# Tuning a minibinder along an exposed strand of NusG

The surface this binder covers on NusG, a bacterial transcription termination/antitermination protein, centers on a long strand with an exposed backbone edge. Hydrophobic patches lie along it, bordered by helices, loops and charged side chains.

Target sequence: MDWYILKVQSNREDSIASALQRRVKVAGLDKFFDQIIVPVEMVTEFKAGKRRVVKRKLYPGYIVVHMSINDETWFLVRETPGIGDFTGSAGRPTPMLPQEVNRIIKKDEDVVAEEPKLQIGFRSGDQVKINEGTFENFEGEVEAVDTTSGRVTVMINIFGRSTPVELEHWQIEAV

Starting 64-residue minibinder: GIYEDDGYFVEYIEADDREGLERAMERAVERLYDRYGVVRVRAIPAYKIKSDKYVAILEYVPRR

Co-folded model of the target and the binder:
Amino acid sequence: MDWYILKVQSNREDSIASALQRRVKVAGLDKFFDQIIVPVEMVTEFKAGKRRVVKRKLYPGYIVVHMSINDETWFLVRETPGIGDFTGSAGRPTPMLPQEVNRIIKKDEDVVAEEPKLQIGFRSGDQVKINEGTFENFEGEVEAVDTTSGRVTVMINIFGRSTPVELEHWQIEAV
Amino acid sequence: GIYEDDGYFVEYIEADDREGLERAMERAVERLYDRYGVVRVRAIPAYKIKSDKYVAILEYVPRR
């Protein structure tokens, strides 16, 4: 399997990716496909005093597919409405180079390491015990992880009230 | 790991359908802004065909 960039109609990347996904399933070609990707950027902005998250395509008019090229898969892709052509040499698709893949797509092996879980070892919803400081031996639930500072907010129960406590990630341990 | 990416942090999200993935990504981005001041997140949403799962890798830099 190799990574391919597909030229598609602009502003239809998501719908075309969904159409290709369905066609792969219907045609029974699942074994030749792994992933269909539409890279985006998400930006937090304020409009009229209200926060909103805006999603933008990183590469408008393109989708990325991890697949094996053969006569059946090539025909399936080309017949999908809204897909123009593979990028590369005319008449034959050219796989993405390793440098292009690394630039555009994070590989599963890079993220299998579970970003906050491996670095800090905790994420929202985890049950933890405080192992030092004023609240030593209190148990609580992780509310938030600040990966910038390495601090963790833990909700503990004090006198019947849920109380947030800010801690360093080494001051807690999993229960 | 995360330190190997010159201060890049990543978060992995998994969902059973496209709507679930979109909501999970938006909530994660809102949380990253609220807790860490992150305003820009690169996302790699993908459909994994064999597992029939929607996944995303969110990549961000702690406060510009």

The binder's second strand and its adjoining loops form backbone hydrogen bonds along the target from Asp34 to Thr44, while its helix covers target Met42, Phe46, Arg51 and Val53. All structures and binding effects here are computed predictions, with no experimental measurements behind them.

Each variant makes one swap in the working design, the best binder so far, and a swap is kept only if it comes out ahead. Contacts can differ between models of the same working design.

## 1. R18Q

R18Q leaves predicted binding about the same. Arg18, in the binder's helix, hydrogen-bonds to target Ser18. The shorter, neutral glutamine finds no lasting partner and the binder shifts, suggesting that this hydrogen bond contributes little.

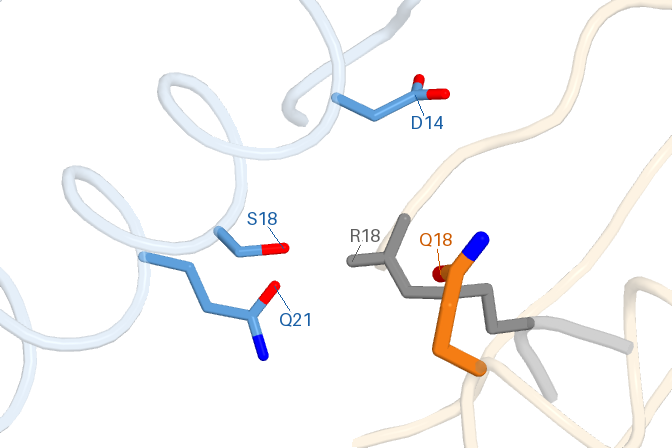
R18Q near target Asp14, Ser18 and Gln21, with the old side chain in gray, the new one in orange and target residues in blue. Dashes in these pictures mark polar contacts in a single prediction; the text counts only contacts that most of the models share.

## 2. F9Y

With F9Y, predicted affinity holds steady. Phe9, on the binder's first strand, rests against target Gln119, whereas tyrosine meets target Pro116, Lys117 and Leu118. Binder Ile44 also loses touch with target Lys106. The added hydroxyl brings different neighbors but no evident advantage.

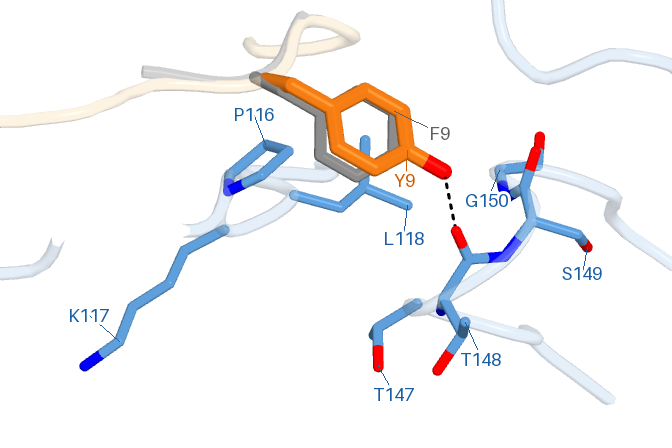
F9Y near target Pro116, Lys117 and Leu118, with the old binder laid onto the new pose.

## 3. E26V

E26V comes out about even in the prediction. Glutamate and valine at this helix position both touch target Val53. Pairing two valines looks attractive chemically, but it yields no net gain as the binder shifts and its Ile44 separates from target Lys106.

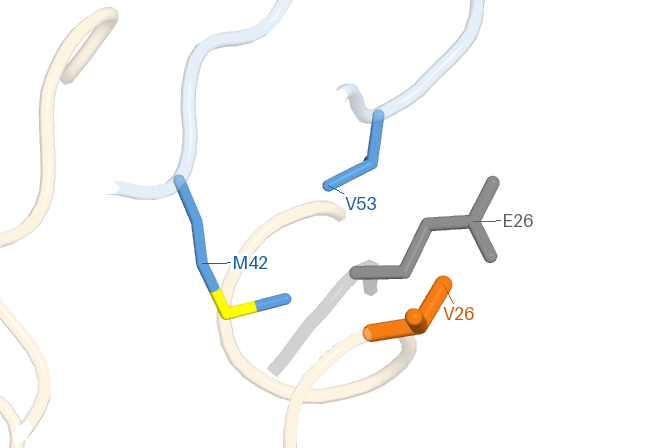
E26V beside target Met42 and Val53.

## 4. I44F

I44F is predicted to stabilize the complex and enters the working design. Ile44, on the binder's second strand, contacts target Ile37, Ile105 and Lys106. Phenylalanine keeps the first two and trades the lysine for target Pro39, Leu58 and Ile104. The larger ring probably covers this hydrophobic patch more fully.

Elsewhere, binder Tyr12 gains contact with target Val111, while binder Ile49 and Glu59 lose their packing against target Asp34 and Lys106, respectively.

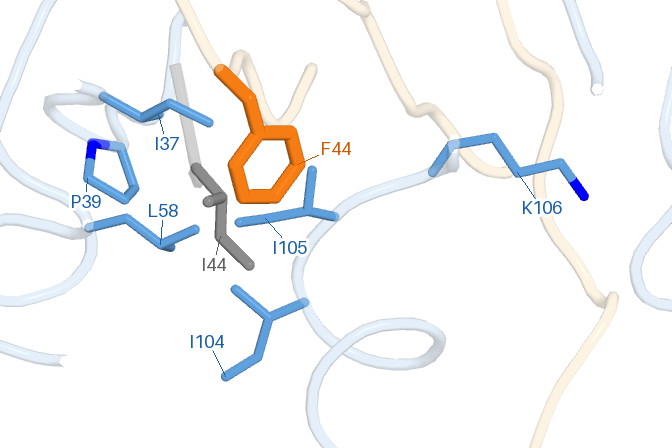
I44F among target Ile37, Pro39, Leu58, Ile104, Ile105 and Lys106.

## 5. Y8F

Y8F makes little difference to predicted binding. Either ring at this binder loop position lies against target Lys106, so the hydroxyl appears dispensable. The pose changes, giving binder Arg18 a salt bridge to target Asp14 and separating binder Arg40 from the similarly charged target Arg56, yet no net benefit follows.

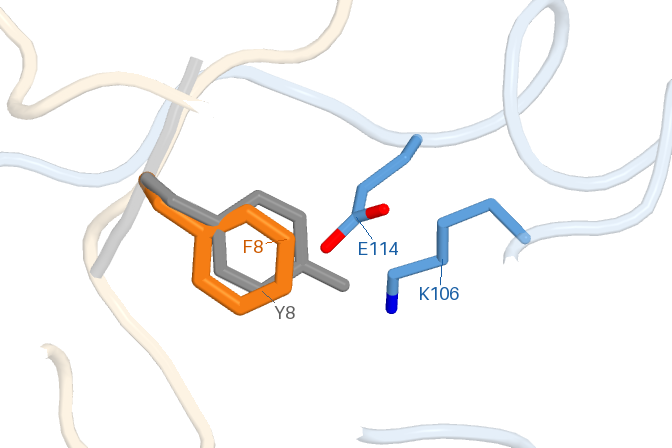
Y8F near target Lys106 and Glu114, with the old binder overlaid on the new pose.

## 6. R42F

The prediction is essentially unchanged by R42F. Arg42, on the binder's second strand, touches target Leu58 and hydrogen-bonds to target Tyr59. Phenylalanine gives up that bond and sits against target Glu41 and Leu58. The binder moves, and its Tyr12 leaves target Val111. The new packing may simply offset the losses.

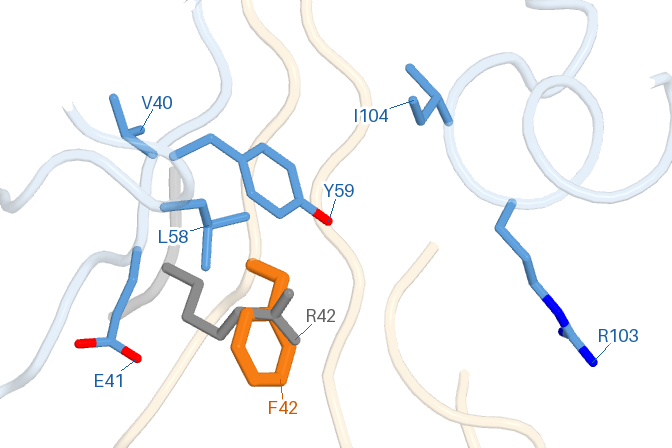
R42F with target Glu41, Leu58, Tyr59, Arg103 and Ile104.

## 7. F9L

F9L is predicted neither to boost nor to diminish binding. In this comparison, neither phenylalanine nor leucine holds a consistent target contact, although the pose changes. Together with the tyrosine variant, this suggests that binder position 9 is tolerant and does not need a ring.

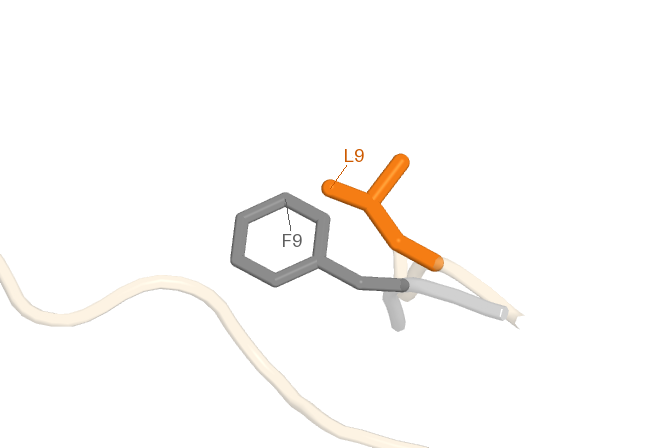
F9L with the old binder laid onto the new pose and no target residue close enough to draw.

## 8. R64E

R64E leaves predicted affinity roughly where it was. The binder's terminal residue has no regular target partner with either charge. The pose shifts, but the charge reversal probably happens too far from the interface to matter.

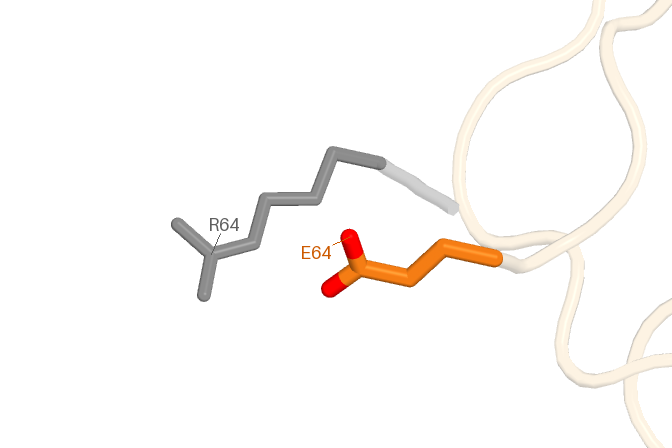
R64E with the old binder overlaid on the new pose and no target residue within drawing range.

## 9. I49F

Predicted affinity rises with I49F, which joins I44F in the working design. Ile49, in the loop after the binder's second strand, nestles against target Val24, Asp30, Phe33 and Ile36. Phenylalanine loses Asp30, keeps the others and adds packing against target Gln21 and Asp34, preserving the backbone hydrogen bond to Asp34.

The ring plausibly makes a better fit to this partly hydrophobic site between helix and strand. The gain comes even though binder Ala43 parts from target Met42, and binder Lys50 from target Lys31.

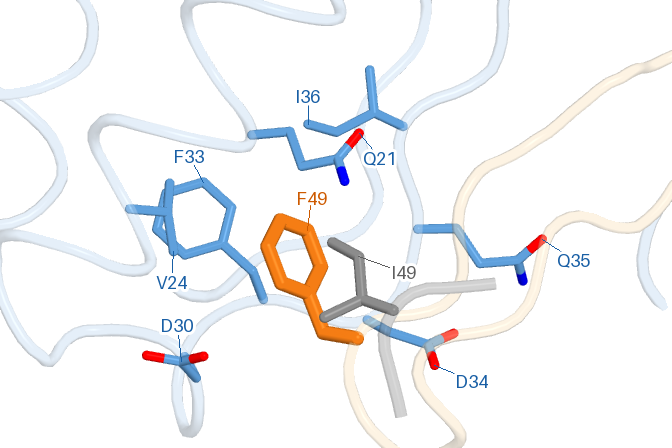
I49F among target Gln21, Val24, Asp30, Phe33, Asp34 and Ile36.

## 10. P45V

P45V finishes about level in the prediction. Binder Pro45 lies against target Val38 and Val40 and forms a backbone hydrogen bond with Val38. Valine keeps only the bond, and binder Glu26 loses contact with target Val53. Valine generally suits strands better than proline does, which may compensate for the missing packing.

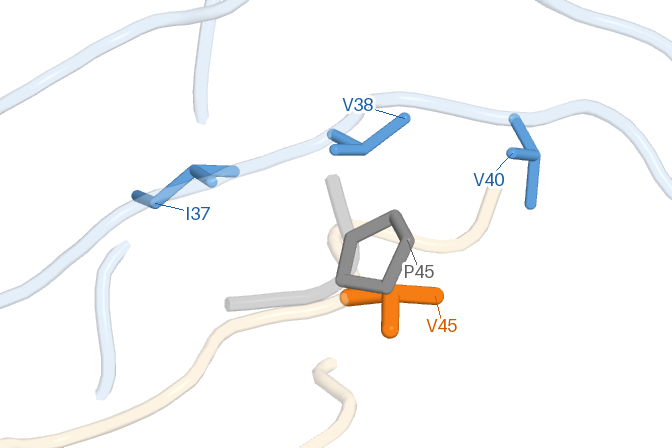
P45V beside target Ile37, Val38 and Val40.

## 11. E30K

E30K has no clear effect on predicted stability. Glu30, in the binder's helix, only grazes target Arg51 and Val53. Lysine makes fuller contact with both but brings a positive charge near the arginine, so packing and repulsion may cancel. Binder Tyr36 also loses target Leu118.

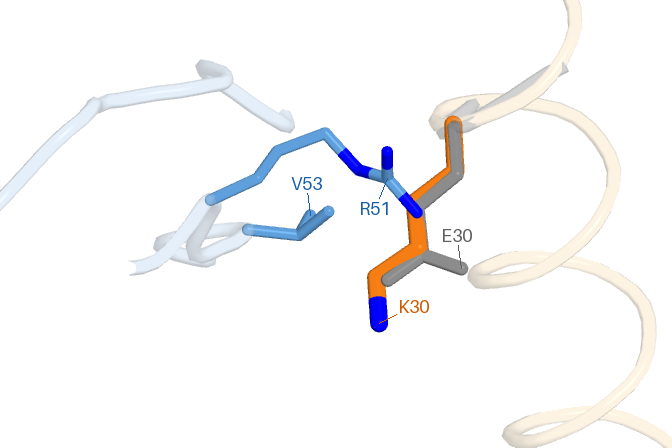
E30K near target Arg51 and Val53, with the old binder laid onto the new pose.

## 12. A43F

A43F is predicted to destabilize the complex severely, so alanine stays. Binder Ala43 forms a backbone hydrogen bond with target Val40 in the middle of the paired strands. Phenylalanine retains it and adds contact with target Val40 and Met42.

Around it, binder Phe44 loses target Leu58, binder Glu26 moves from target Val53 to Met42, binder Phe9 leaves target Gln119, and binder Tyr3 reaches target Arg123. These changes do not fully explain so large a drop, but the ring may crowd a space suited to a small side chain.

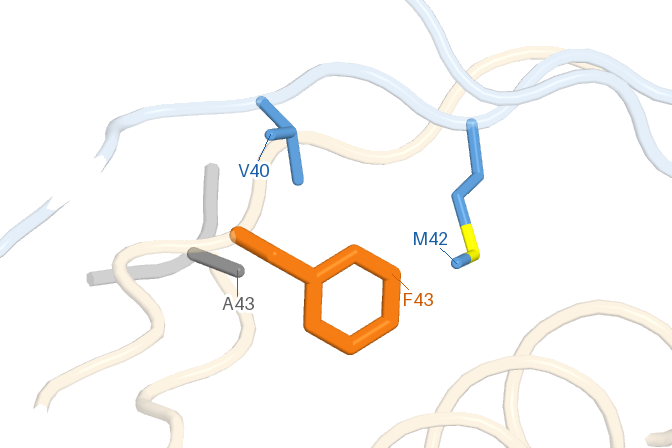
A43F beside target Val40 and Met42.

## 13. R63Y

Predicted binding stays much the same with R63Y. Arg63, in the binder's tail, forms a salt bridge with target Glu132 and touches target Trp170. Tyrosine maintains neither, and binder Phe9 loses target Gln119. These peripheral contacts appear to carry little weight.

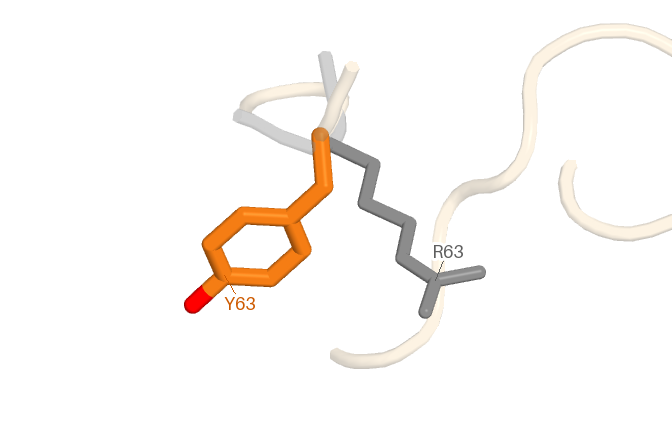
R63Y with the old binder overlaid on the new pose and no target residue near enough to show.

## 14. R18A

R18A roughly ties with the working design in the prediction. Here binder Arg18 rests against target Asp14, forms a salt bridge with it and hydrogen-bonds to target Ser18. Alanine loses all of this, while binder Glu22 gains packing against target Lys55. As with glutamine, the arginine seems replaceable, perhaps because water can satisfy its partners.

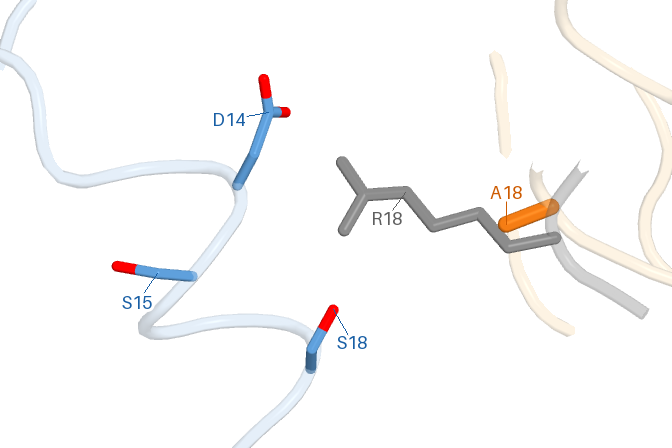
R18A near target Asp14, Ser15 and Ser18.

## 15. F44K

F44K is predicted to diminish binding, and the working design keeps Phe44. The ring's contacts with target Pro39 and Leu58 give way to a lysine that touches target Ile104 and hydrogen-bonds to its backbone. The binder shifts, and its Phe9, Tyr12 and Tyr36 lose target Gln119, Val111 and Leu118, respectively.

A charged side chain seems a poor cover for this hydrophobic patch, even with a new hydrogen bond. That reading also fits the earlier gain from isoleucine to phenylalanine.

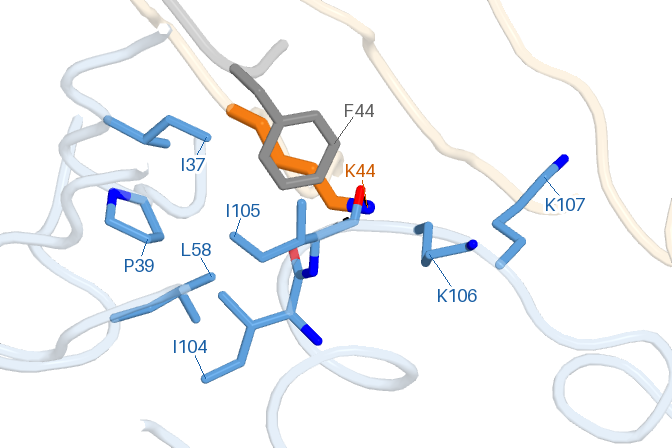
F44K among target Ile37, Pro39, Leu58, Ile104 and Ile105.

## 16. R42Y

R42Y brings no appreciable change in predicted affinity. Binder Arg42 touches target Leu58, and tyrosine adds target Glu41, while binder Phe9 loses target Gln119. As with phenylalanine here, a ring seems to fit without offering more than arginine does.

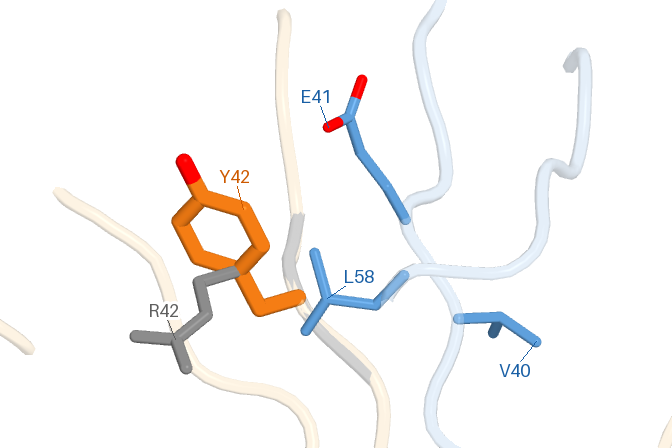
R42Y near target Val40, Glu41 and Leu58, with the old binder laid onto the new pose.

## 17. I2L

I2L comes out ahead in the prediction and is kept. Neither isoleucine nor leucine at this binder loop position makes a persistent target contact in this comparison. Elsewhere, binder Phe9 and Tyr36 lose target Gln119 and Leu118, respectively. The contacts do not explain the improvement.

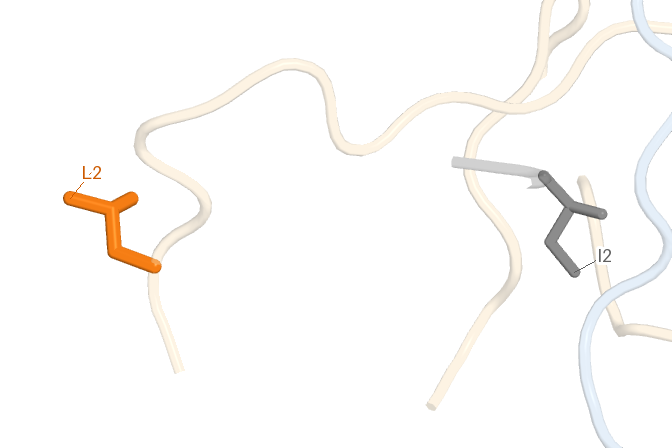
I2L with the old binder overlaid on the new pose and no target residue close enough to draw.

## The resulting design

The best design overall is I2L+I44F+I49F. It comes out far ahead of the starting binder in the prediction, and its interface is modelled with confidence.

Final sequence: GLYEDDGYFVEYIEADDREGLERAMERAVERLYDRYGVVRVRAFPAYKFKSDKYVAILEYVPRR

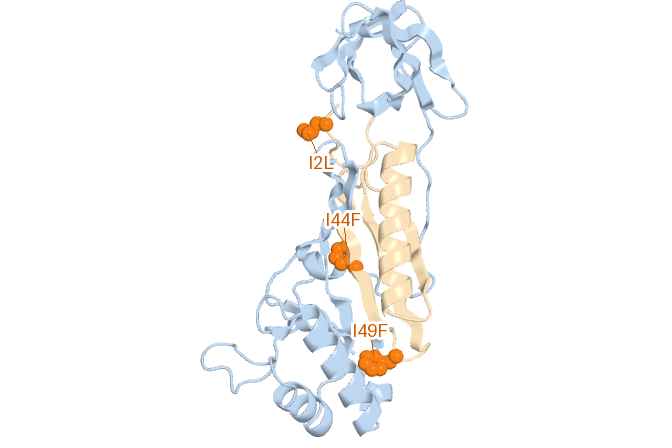
The whole final complex, with the target in pale blue, the binder in pale orange and the side chains of I2L+I44F+I49F as orange spheres.

## What NusG wants from a binder

The predictions favor a paired strand with hydrophobic anchors. Binder positions 39, 41, 43, 45, 47 and 49 supply backbone hydrogen bonds to the target's exposed edge. Phenylalanine is the best residue tried at binder position 44, against target Pro39, Leu58 and Ile104, and at position 49, against target Val24, Phe33 and Ile36. Leucine is favored at binder position 2 for reasons that remain unclear.

The binder's helix adds nonpolar cover, with Met25 and Val29 over target Met42 and Tyr33 against target Phe46. Binder Glu22, Asp34, Arg40 and Lys48 form salt bridges with target Lys55, Arg51, Glu41 and Asp108, respectively. None of these positions is varied, so their individual importance is untested.

The predictions argue against a bulky ring at binder position 43, where alanine fares far better, and against replacing the ring at position 44 with lysine. The swaps tried at binder positions 8, 9, 18, 26, 30, 42, 45, 63 and 64 make little difference. Added bulk appears to help where a hydrophobic patch has room for it, while the middle of the strand pairing favors keeping position 43 small.